Client: How does an antibody grip a site that mixes polar side chains and exposed backbone with small hydrophobic patches? My target is the acid stress-induced BolA-like protein IbaG/YrbA from Permianibacter.

Target sequence: MAISVEALQQRVQQAFPGDSVNATGDGYHFQLTVVSERFDGLRTVQRQQKVYAIVNDWIANGELHALTMKTLTPSEAAS

Starting antibody Fv: VH: QVQLKESGPGLVAPSQSLSITCTVSGFSLTSSHIHWVRQPPGKGLEWLGVIYAGGNTAYNSALMSRVSISKDNSKSQVFLKMKSLQTDDTAMYYCARVPVVVGPQFVKKFYWGQGTSVTVSS VL: QAVVTQESALTTSPGETVTLTCRSSTGAAAALYYANWVQEKPDHLFTGLIGGASNRVPGVPARFSGSLIGDKAALTITGAQTEDEAIYFCALDIRGEWVFGGGTKLTVL

The two are predicted to dock like this:
């Protein structure tokens, strides 16, 4: 029923080609960091909405149970 | 606006089956998960299971052989079925809504129904 | 099976700050991330207060706040009111199964 870290990594990476994507987790609670220029000018809320849209089907089906995320621009990540 | 209302039989004989219907309004069953919880008299709360917005289910592992949850999205109804009832299944039974995240917050907030009383007695 | 532990009873007075706590017997920090707080009033009226450890349900008064303190989830009522007299349950999401604590009876005198 639950997704794997590898599946989460691949799905999000496909949506952010060329960007830094890192997924970790224990099969129950997952952590995701996305570093992308596409976040420039966006509030944290808007950035998270973009990422949730990528995985919403898994949330709706109960396959992605718990997720925390960091959504950074490259300049924010270098700080 | 968001409402959940449970309707059940009130009284059930031991060894019989229970059916409770949760009728929802103000939201779509395709955009929320629906949980079932019960409270025996004078005791705490016990989670029974969930039907996810997409239709998959998960159950309390101690009860999963006896519990079944289904829904009809077009009728805005969620169904709890339990079999082989005993007197310790006497409780208030609740359905509760947890919205699927489509916005900025993936947090799990429960919106509770009114509850329905079920007594298991000969 | 995991056990969720809460204080059985607490007493406070109007205007005081009171904190209720909730922890899992397994001690897993991930279980606290989605901690929920629910208020029970007569007659078996359940109202969700907090989800995601700290996010108030819409319509819940600002005096209710949720936080994580060490290995515990906490519900703080800042400036308790007489209508806050109730039983407060926490629920933890332990690997997809929700486990409720035994509830804390809060008395406001």
């Amino acid at each position: 029923m639950a997704i794997s870290v590898e599946a989460l990594q691949q799905r999000v990476q496909q949506a952010f080609p060329g960007d830094s994507v890192n997924a970790t987790g224990d099969g129950y609670h997952f952590q995701l960091t996305v570093v992308s220029e596409r976040f420039d000018g966006l509030r944290t809320v808007q950035r998270q909405q973009k990422v949730y849209a990528i995985v919403n089907d898994w949330i709706a089906n109960g396959e992605l149970h718990a997720l925390t995320m960091k959504t950074l621009t490259p300049s924010e990540a270098a700080s | 606006q968001v409402q959940l209302k449970e309707s059940g039989p009130g009284l059930v004989a031991p060894s019989q089956s229970l059916s409770i219907t949760c009728t929802v309004s103000g939201f779509s069953l395709t955009s929320s998960h629906i949980h079932w919880v019960r409270q025996p008299p004078g005791k705490g709360l016990e989670w029974l299971g969930v039907i996810y917005a997409g239709g998959n289910t998960a159950y309390n592992s101690a009860l999963m052989s006896r519990v079944s949850i289904s829904k009809d999205n077009s009728k805005s109804q969620v169904f709890l079925k339990m079999k082989s009832l005993q007197t310790d299944d006497t409780a208030m039974y609740y359905c509760a809504r947890v919205p699927v995240v489509v916005g900025p917050q993936f947090v799990k907030k429960f919106y509770w129904g009114q509850g329905t009383s079920v007594t298991v007695s000969s | 099976q995991a056990v969720v532990t809460q204080e059985s009873a607490l007493t406070t007075s109007p205007g005081e700050t009171v904190t209720l706590t909730c922890r899992s017997s397994t001690g897993a920090a991930a279980a606290l991330y989605y901690a929920n707080w629910v208020q029970e009033k007569p007659d078996h009226l359940f109202t969700g207060l907090i989800g995601g450890a700290s996010n108030r349900v819409p319509g819940v008064p600002a005096r209710f706040s949720g936080s994580l303190i060490g290995d515990k989830a906490a519900l703080t009522i800042t400036g308790a009111q007489t209508e806050d007299e109730a039983i407060y349950f926490c629920a933890l999401d332990i690997r997809g199964e929700w486990v409720f604590g035994g509830g804390t009876k809060l008395t406001v005198l």

Consultant: Polar groups that give up water need new hydrogen-bond partners, while hydrophobic patches need a close fit. However plausible they sound, the structures and binding effects here are computed, not measured. HC and LC mark the antibody's heavy and light chains, each numbered sequentially.

At the start, HC CDR-H2 sits against target A60, N61 and G62, HC CDR-H3 reaches target V45, Y52 and H65, and the LC meets target Y28 and the stretch from H65 to T68.

Client: Frankly, is HC Y52A+N56Q+F106L bad news for binding?

Consultant: Yes, predicted binding suffers badly. In the starting design, HC Y52 rests on target N61 and G62, HC N56 hydrogen-bonds to the target N61 backbone, and HC F106 lies against target Y52, I59 and H65. Removing two rings may cost too much contact surface, but the new design has no reliable pose to confirm it.

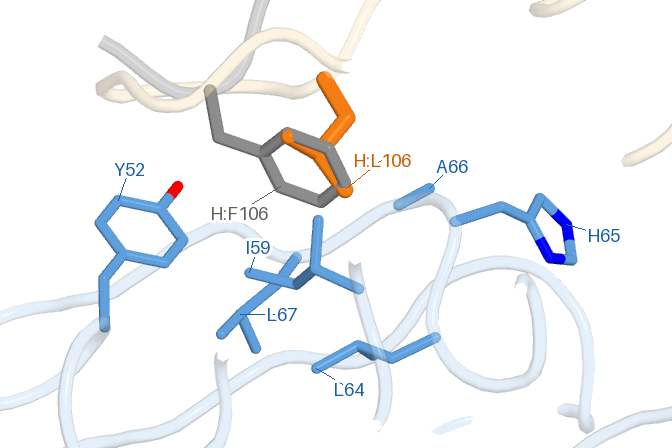
HC F106L is shown near target Y52, I59 and H65, with the old side chain gray, the new one orange and target residues blue. In every panel, a dashed line is a polar contact in that particular model; a bond that most other predictions lack is treated as absent in the text.

Client: Is complex formation favoured or disfavoured by HC G54D+T57N?

Consultant: Disfavoured, by prediction. HC G54 makes a backbone-to-backbone hydrogen bond with target A60, while HC T57 has no steady contact. The new arrangement is uncertain, but a side chain at HC 54 may crowd this close approach to the target helix.

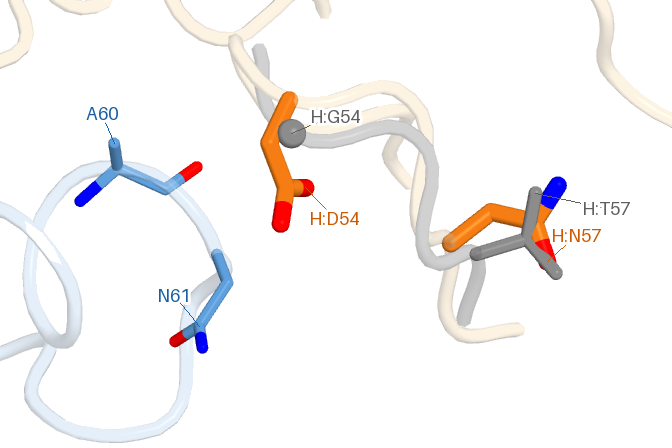
HC G54D+T57N is shown with target A60 and N61.

Client: Should HC Y52R+P104I be avoided?

Consultant: Yes, modelled binding drops steeply. The ring against target N61 and G62 becomes a flexible cation, and the proline against target V45 gives way to a less constrained residue. Either could matter, and the complex is too uncertain to say which.

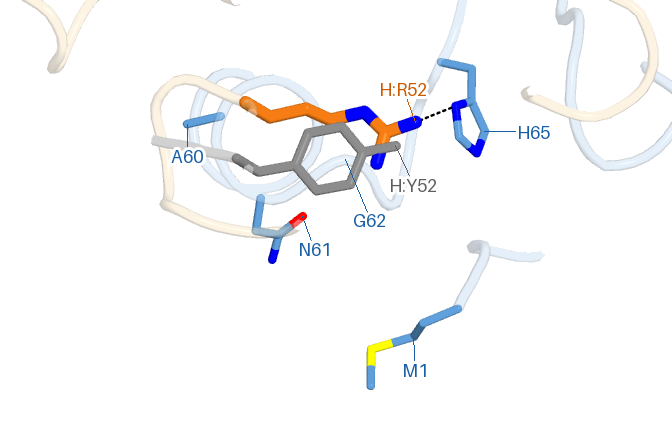
HC Y52R is shown with target N61, G62 and H65.

Client: If HC P104D + LC D93L+G96K were the only difference from the current lead, would binding stay the same?

Consultant: No, it is predicted to fall sharply. LC D93 hydrogen-bonds to target Y28 and H65, and leucine's side chain cannot form such bonds. That is a plausible cause, though no dependable structure emerges. HC P104 also touches target V45, and LC G96 grazes target Y28 and H65.

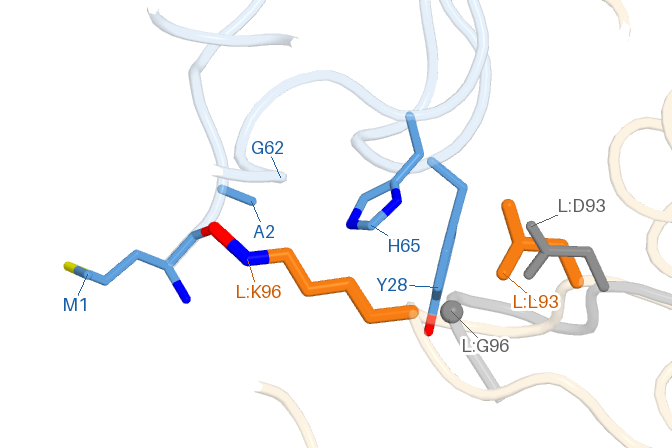
LC D93L+G96K is shown with target Y28, G62 and H65.

Client: Is HC A53R+F106M bad news for binding?

Consultant: No, good news: predicted binding rises, and this design replaces the start as the current lead. HC R53 loses alanine's backbone bond to target A60 but still rests on it, and now hydrogen-bonds to both the side chain and backbone of target N56. HC M106 gives up phenylalanine's contacts and only brushes target Q48. Arginine's reach and multiple donors probably explain the gain, though neither swap is tested alone.

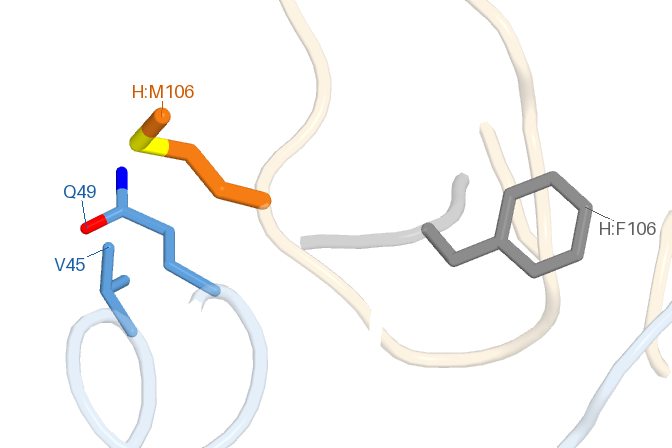
HC F106M is shown with target V45 and Q49, the old binder laid onto the new pose.

Client: Does HC R53S+N56I+G103A favour or disfavour the complex?

Consultant: It disfavours the modelled complex. HC S53 recovers the backbone bond to target A60 but loses the bonds to target N56. HC I56 touches target N61 without asparagine's hydrogen bond. HC A103 skims target V45, Q48 and Y52 instead of L67, and HC M106 settles against target I59 and H65. The added packing apparently cannot repay the lost polar contacts.

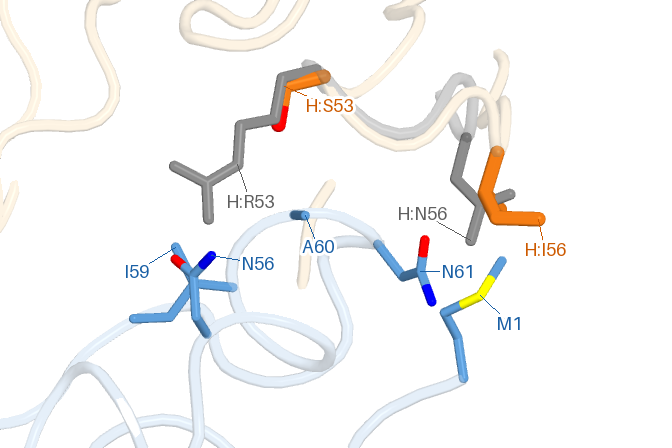
HC R53S+N56I is shown with target N56, A60 and N61.

Client: Should I avoid HC V102I+P104D + LC R95G?

Consultant: No, it boosts predicted binding, and all three swaps join the current lead. Where HC V102 makes a backbone bond to target Y52, the larger isoleucine nestles against target Y52 and I59, a likely hydrophobic match. HC D104 trades proline's contact, by now with target T68, for a hydrogen bond to target Q48. LC G95 gives up most contact with target Y28.

Elsewhere, hydrogen bonds form from HC Y52 to target H65, from HC R53 to target Y52, and between the backbones of HC V101 and target L67. LC A30 and D93 each lose a contact with target H29.

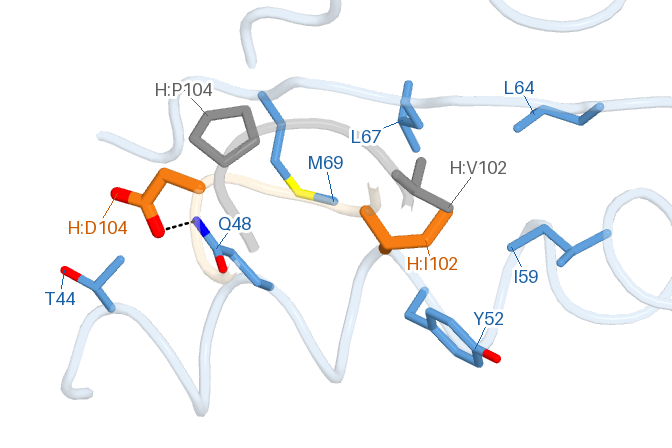
HC V102I+P104D is shown with target Q48, Y52 and I59.

Client: With only HC D104F+Q105E + LC D93S changed, would binding hold steady?

Consultant: No, computed binding decreases greatly. HC F104 loses the hydrogen bond to target Q48, and LC S93 the one to target H65, while HC E105 keeps glutamine's contact with target V45. LC W98 gains contact with target H65, but HC Y52 loses its bond there and LC A30 leaves target D26. Removing the two carboxylate acceptors looks like the main cost.

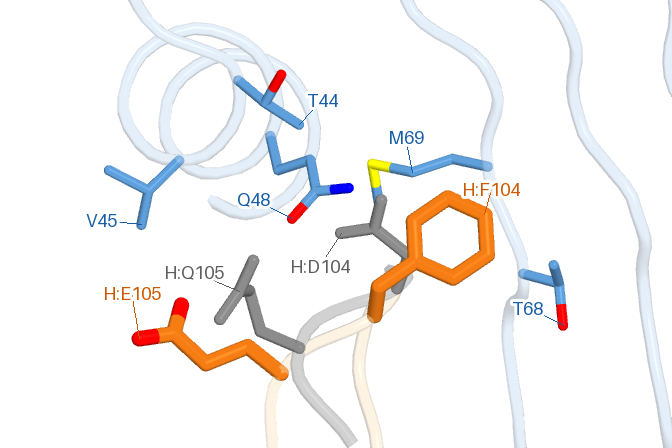
HC D104F+Q105E is shown with target V45, Q48 and M69.

Client: Is HC Y52F+R53S + LC G95N bad news?

Consultant: Yes, predicted binding suffers. HC F52 still covers target N61 and G62 but lacks the hydroxyl to bond with target H65. HC S53 loses the bonds to target Y52 and N56. LC N95, like glycine, hardly meets target Y28. HC M106 gains packing against target Y52, seemingly too little to compensate.

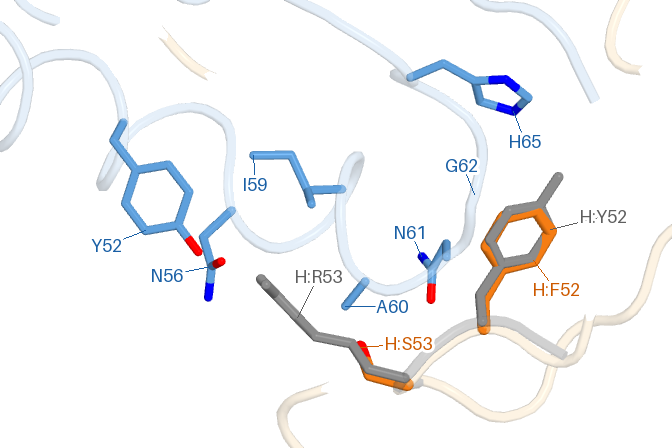
HC Y52F+R53S is shown with target Y52, N56, N61 and H65.

Client: Is complex formation favoured or disfavoured by HC G54I+V101W?

Consultant: Strongly disfavoured, in the prediction. HC I54 leans on target A60 and N61 but loses the backbone bond to A60. HC W101 loses the backbone bond to target L67, only grazing it and A66, and HC R53 releases the target N56 backbone. The extra bulk probably holds the main chains apart.

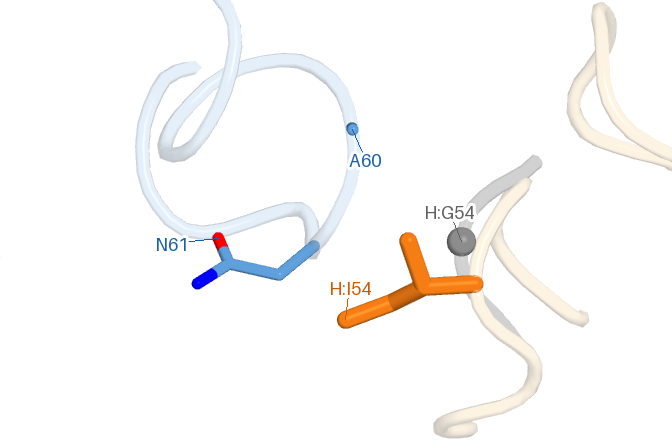
HC G54I is shown with target A60 and N61.

Client: Should HC H33M + LC Y34K+D93L be avoided?

Consultant: Yes, expected binding drops heavily. In the current lead, these residues hydrogen-bond to the target's I59 backbone, T68 and H65, respectively, and LC Y34 also lies against target H29 and A66. Replacing three polar anchors together may be the problem, but the new contacts cannot be placed reliably.

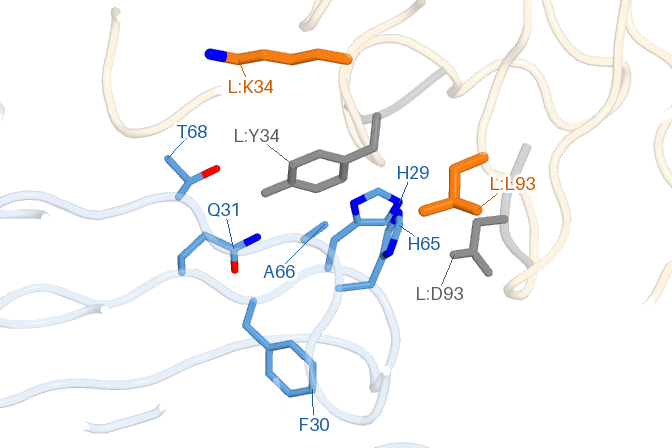
LC Y34K+D93L is shown with target H29, H65, A66 and T68.

Client: If HC G103H+D104S + LC Y34W were the only change, would binding remain the same?

Consultant: No, it is predicted to decrease sharply. HC G103 pairs with the target L67 backbone, HC D104 bonds to target Q48, and LC Y34 to target T68. Histidine and tryptophan may fit poorly against the strand, and serine may fall short. Without a trustworthy pose, that remains conjecture.

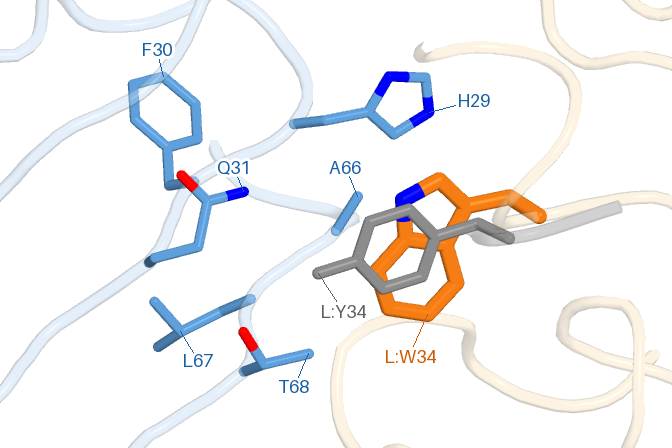
LC Y34W is shown with target H29, A66 and T68.

Client: Plainly, is HC Y52T+I102M + LC Y34Q bad news?

Consultant: Yes, modelled binding suffers severely. It removes the tyrosines that bond to target H65 and T68, and puts a more flexible chain in place of the isoleucine on target Y52 and I59. The lost rings are reasonable suspects, although how this design would sit is unclear.

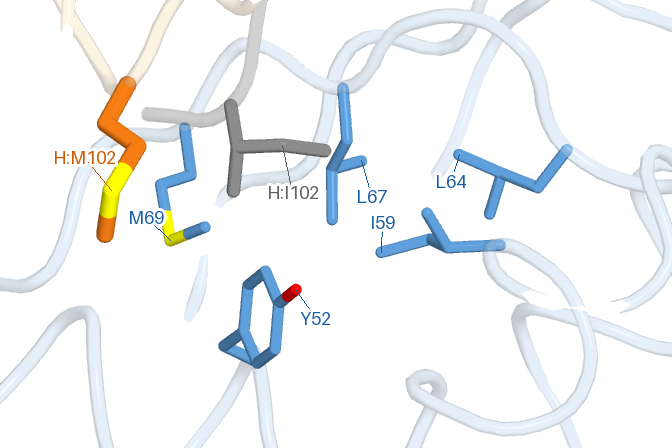
HC I102M is shown with target Y52 and I59, the variant laid onto the earlier design's pose.

Client: Does HC Q105Y + LC A30T+G96K favour or disfavour the complex?

Consultant: It favours the predicted complex, and this design becomes the current lead. HC Y105 keeps the contact with target V45, perhaps offering it a broader face. LC T30 touches target H29 as well as D26, and LC D93 gains a backbone bond to target H29 and packing against H65. LC K96 only brushes target Y28, so its contacts explain little.

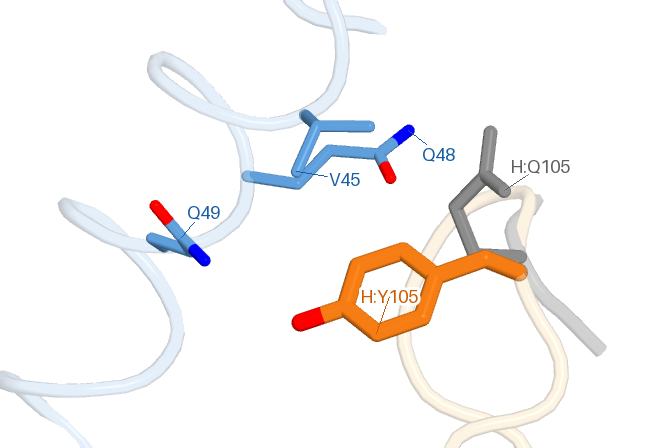
HC Q105Y is shown with target V45, Q48 and Q49.

Client: Should I steer clear of LC Y33K+D93E?

Consultant: Yes, predicted binding drops a long way. LC 33 has no steady target contact before or after. LC E93 still bonds to target H65 but loses aspartate's backbone bond and packing with target H29, and HC Y52 loses its bond to target H65. One extra methylene may be enough to disturb this network, though an indirect effect of the lysine is possible.

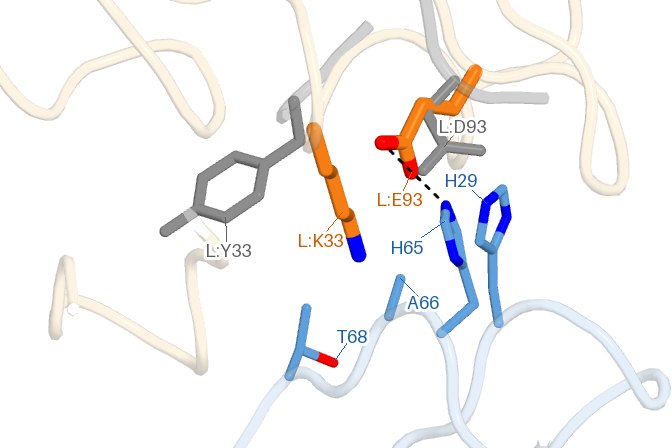
LC Y33K+D93E is shown with target H29, H65 and T68, the old binder laid onto the new pose.

Client: Would binding be unchanged with just HC P99K + LC Y34F?

Consultant: No, computed binding falls greatly. LC F34 keeps the ring contacts with target H29 and A66 but loses the hydrogen bonds that tyrosine now makes to target Q31, T68 and the F30 backbone. The pose shifts, breaking bonds from HC H33, Y52 and R53 to target I59, H65 and Y52, respectively, while HC N56, I102 and D104 gain contacts with target N61, Q48 and M69. The missing hydroxyl is a likely cause. HC 99 has no steady contact either way, but losing proline could reshape its loop.

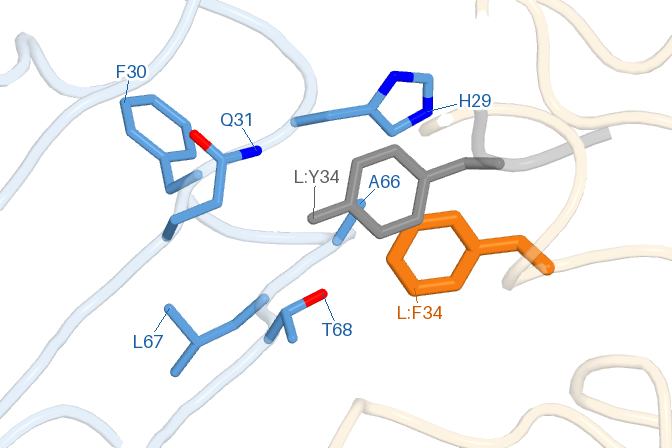
LC Y34F is shown with target H29, F30, Q31 and T68.

Client: Which design comes out best overall?

Consultant: The one carrying HC A53R+V102I+P104D+Q105Y+F106M and LC A30T+R95G+G96K. It is predicted to bind far better than the start, with a confidently modelled interface.

Its sequence: VH: QVQLKESGPGLVAPSQSLSITCTVSGFSLTSSHIHWVRQPPGKGLEWLGVIYRGGNTAYNSALMSRVSISKDNSKSQVFLKMKSLQTDDTAMYYCARVPVVIGDYMVKKFYWGQGTSVTVSS VL: QAVVTQESALTTSPGETVTLTCRSSTGAATALYYANWVQEKPDHLFTGLIGGASNRVPGVPARFSGSLIGDKAALTITGAQTEDEAIYFCALDIGKEWVFGGGTKLTVL

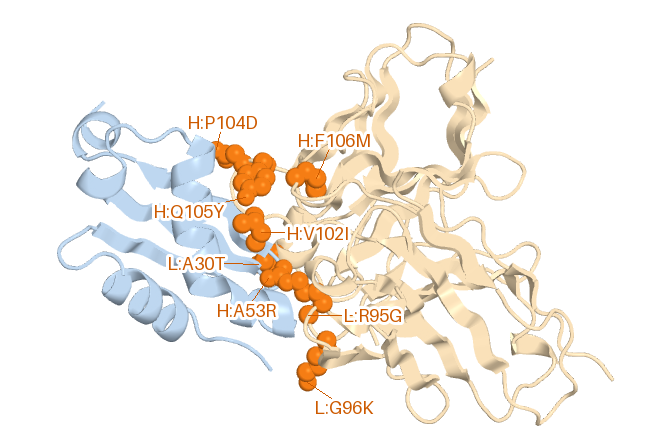
The whole final complex is shown with the target pale blue, the binder pale orange and side chains that differ from the start as orange spheres.

Client: So what does this target want from a binder?

Consultant: The swaps all come in groups, so individual roles are inferred. The predictions favour a well-placed polar network: tyrosine at LC 34 for target F30, Q31 and T68; aspartate at LC 93 and tyrosine at HC 52 around target H65; arginine at HC 53 for target Y52 and N56; and aspartate at HC 104 for target Q48. HC H33 and N56 add bonds to the target backbone.

They also favour isoleucine at HC 102 on target Y52 and I59, tyrosine at HC 105 on target V45, and threonine at LC 30 beside target D26 and H29. Where main chains meet, they favour compact residues: HC G54 at target A60, and HC V101 and G103 at target L67. They argue against adding bulk there, removing the hydroxyl from HC Y52 or LC Y34, shortening HC R53, or replacing LC D93, even with glutamate.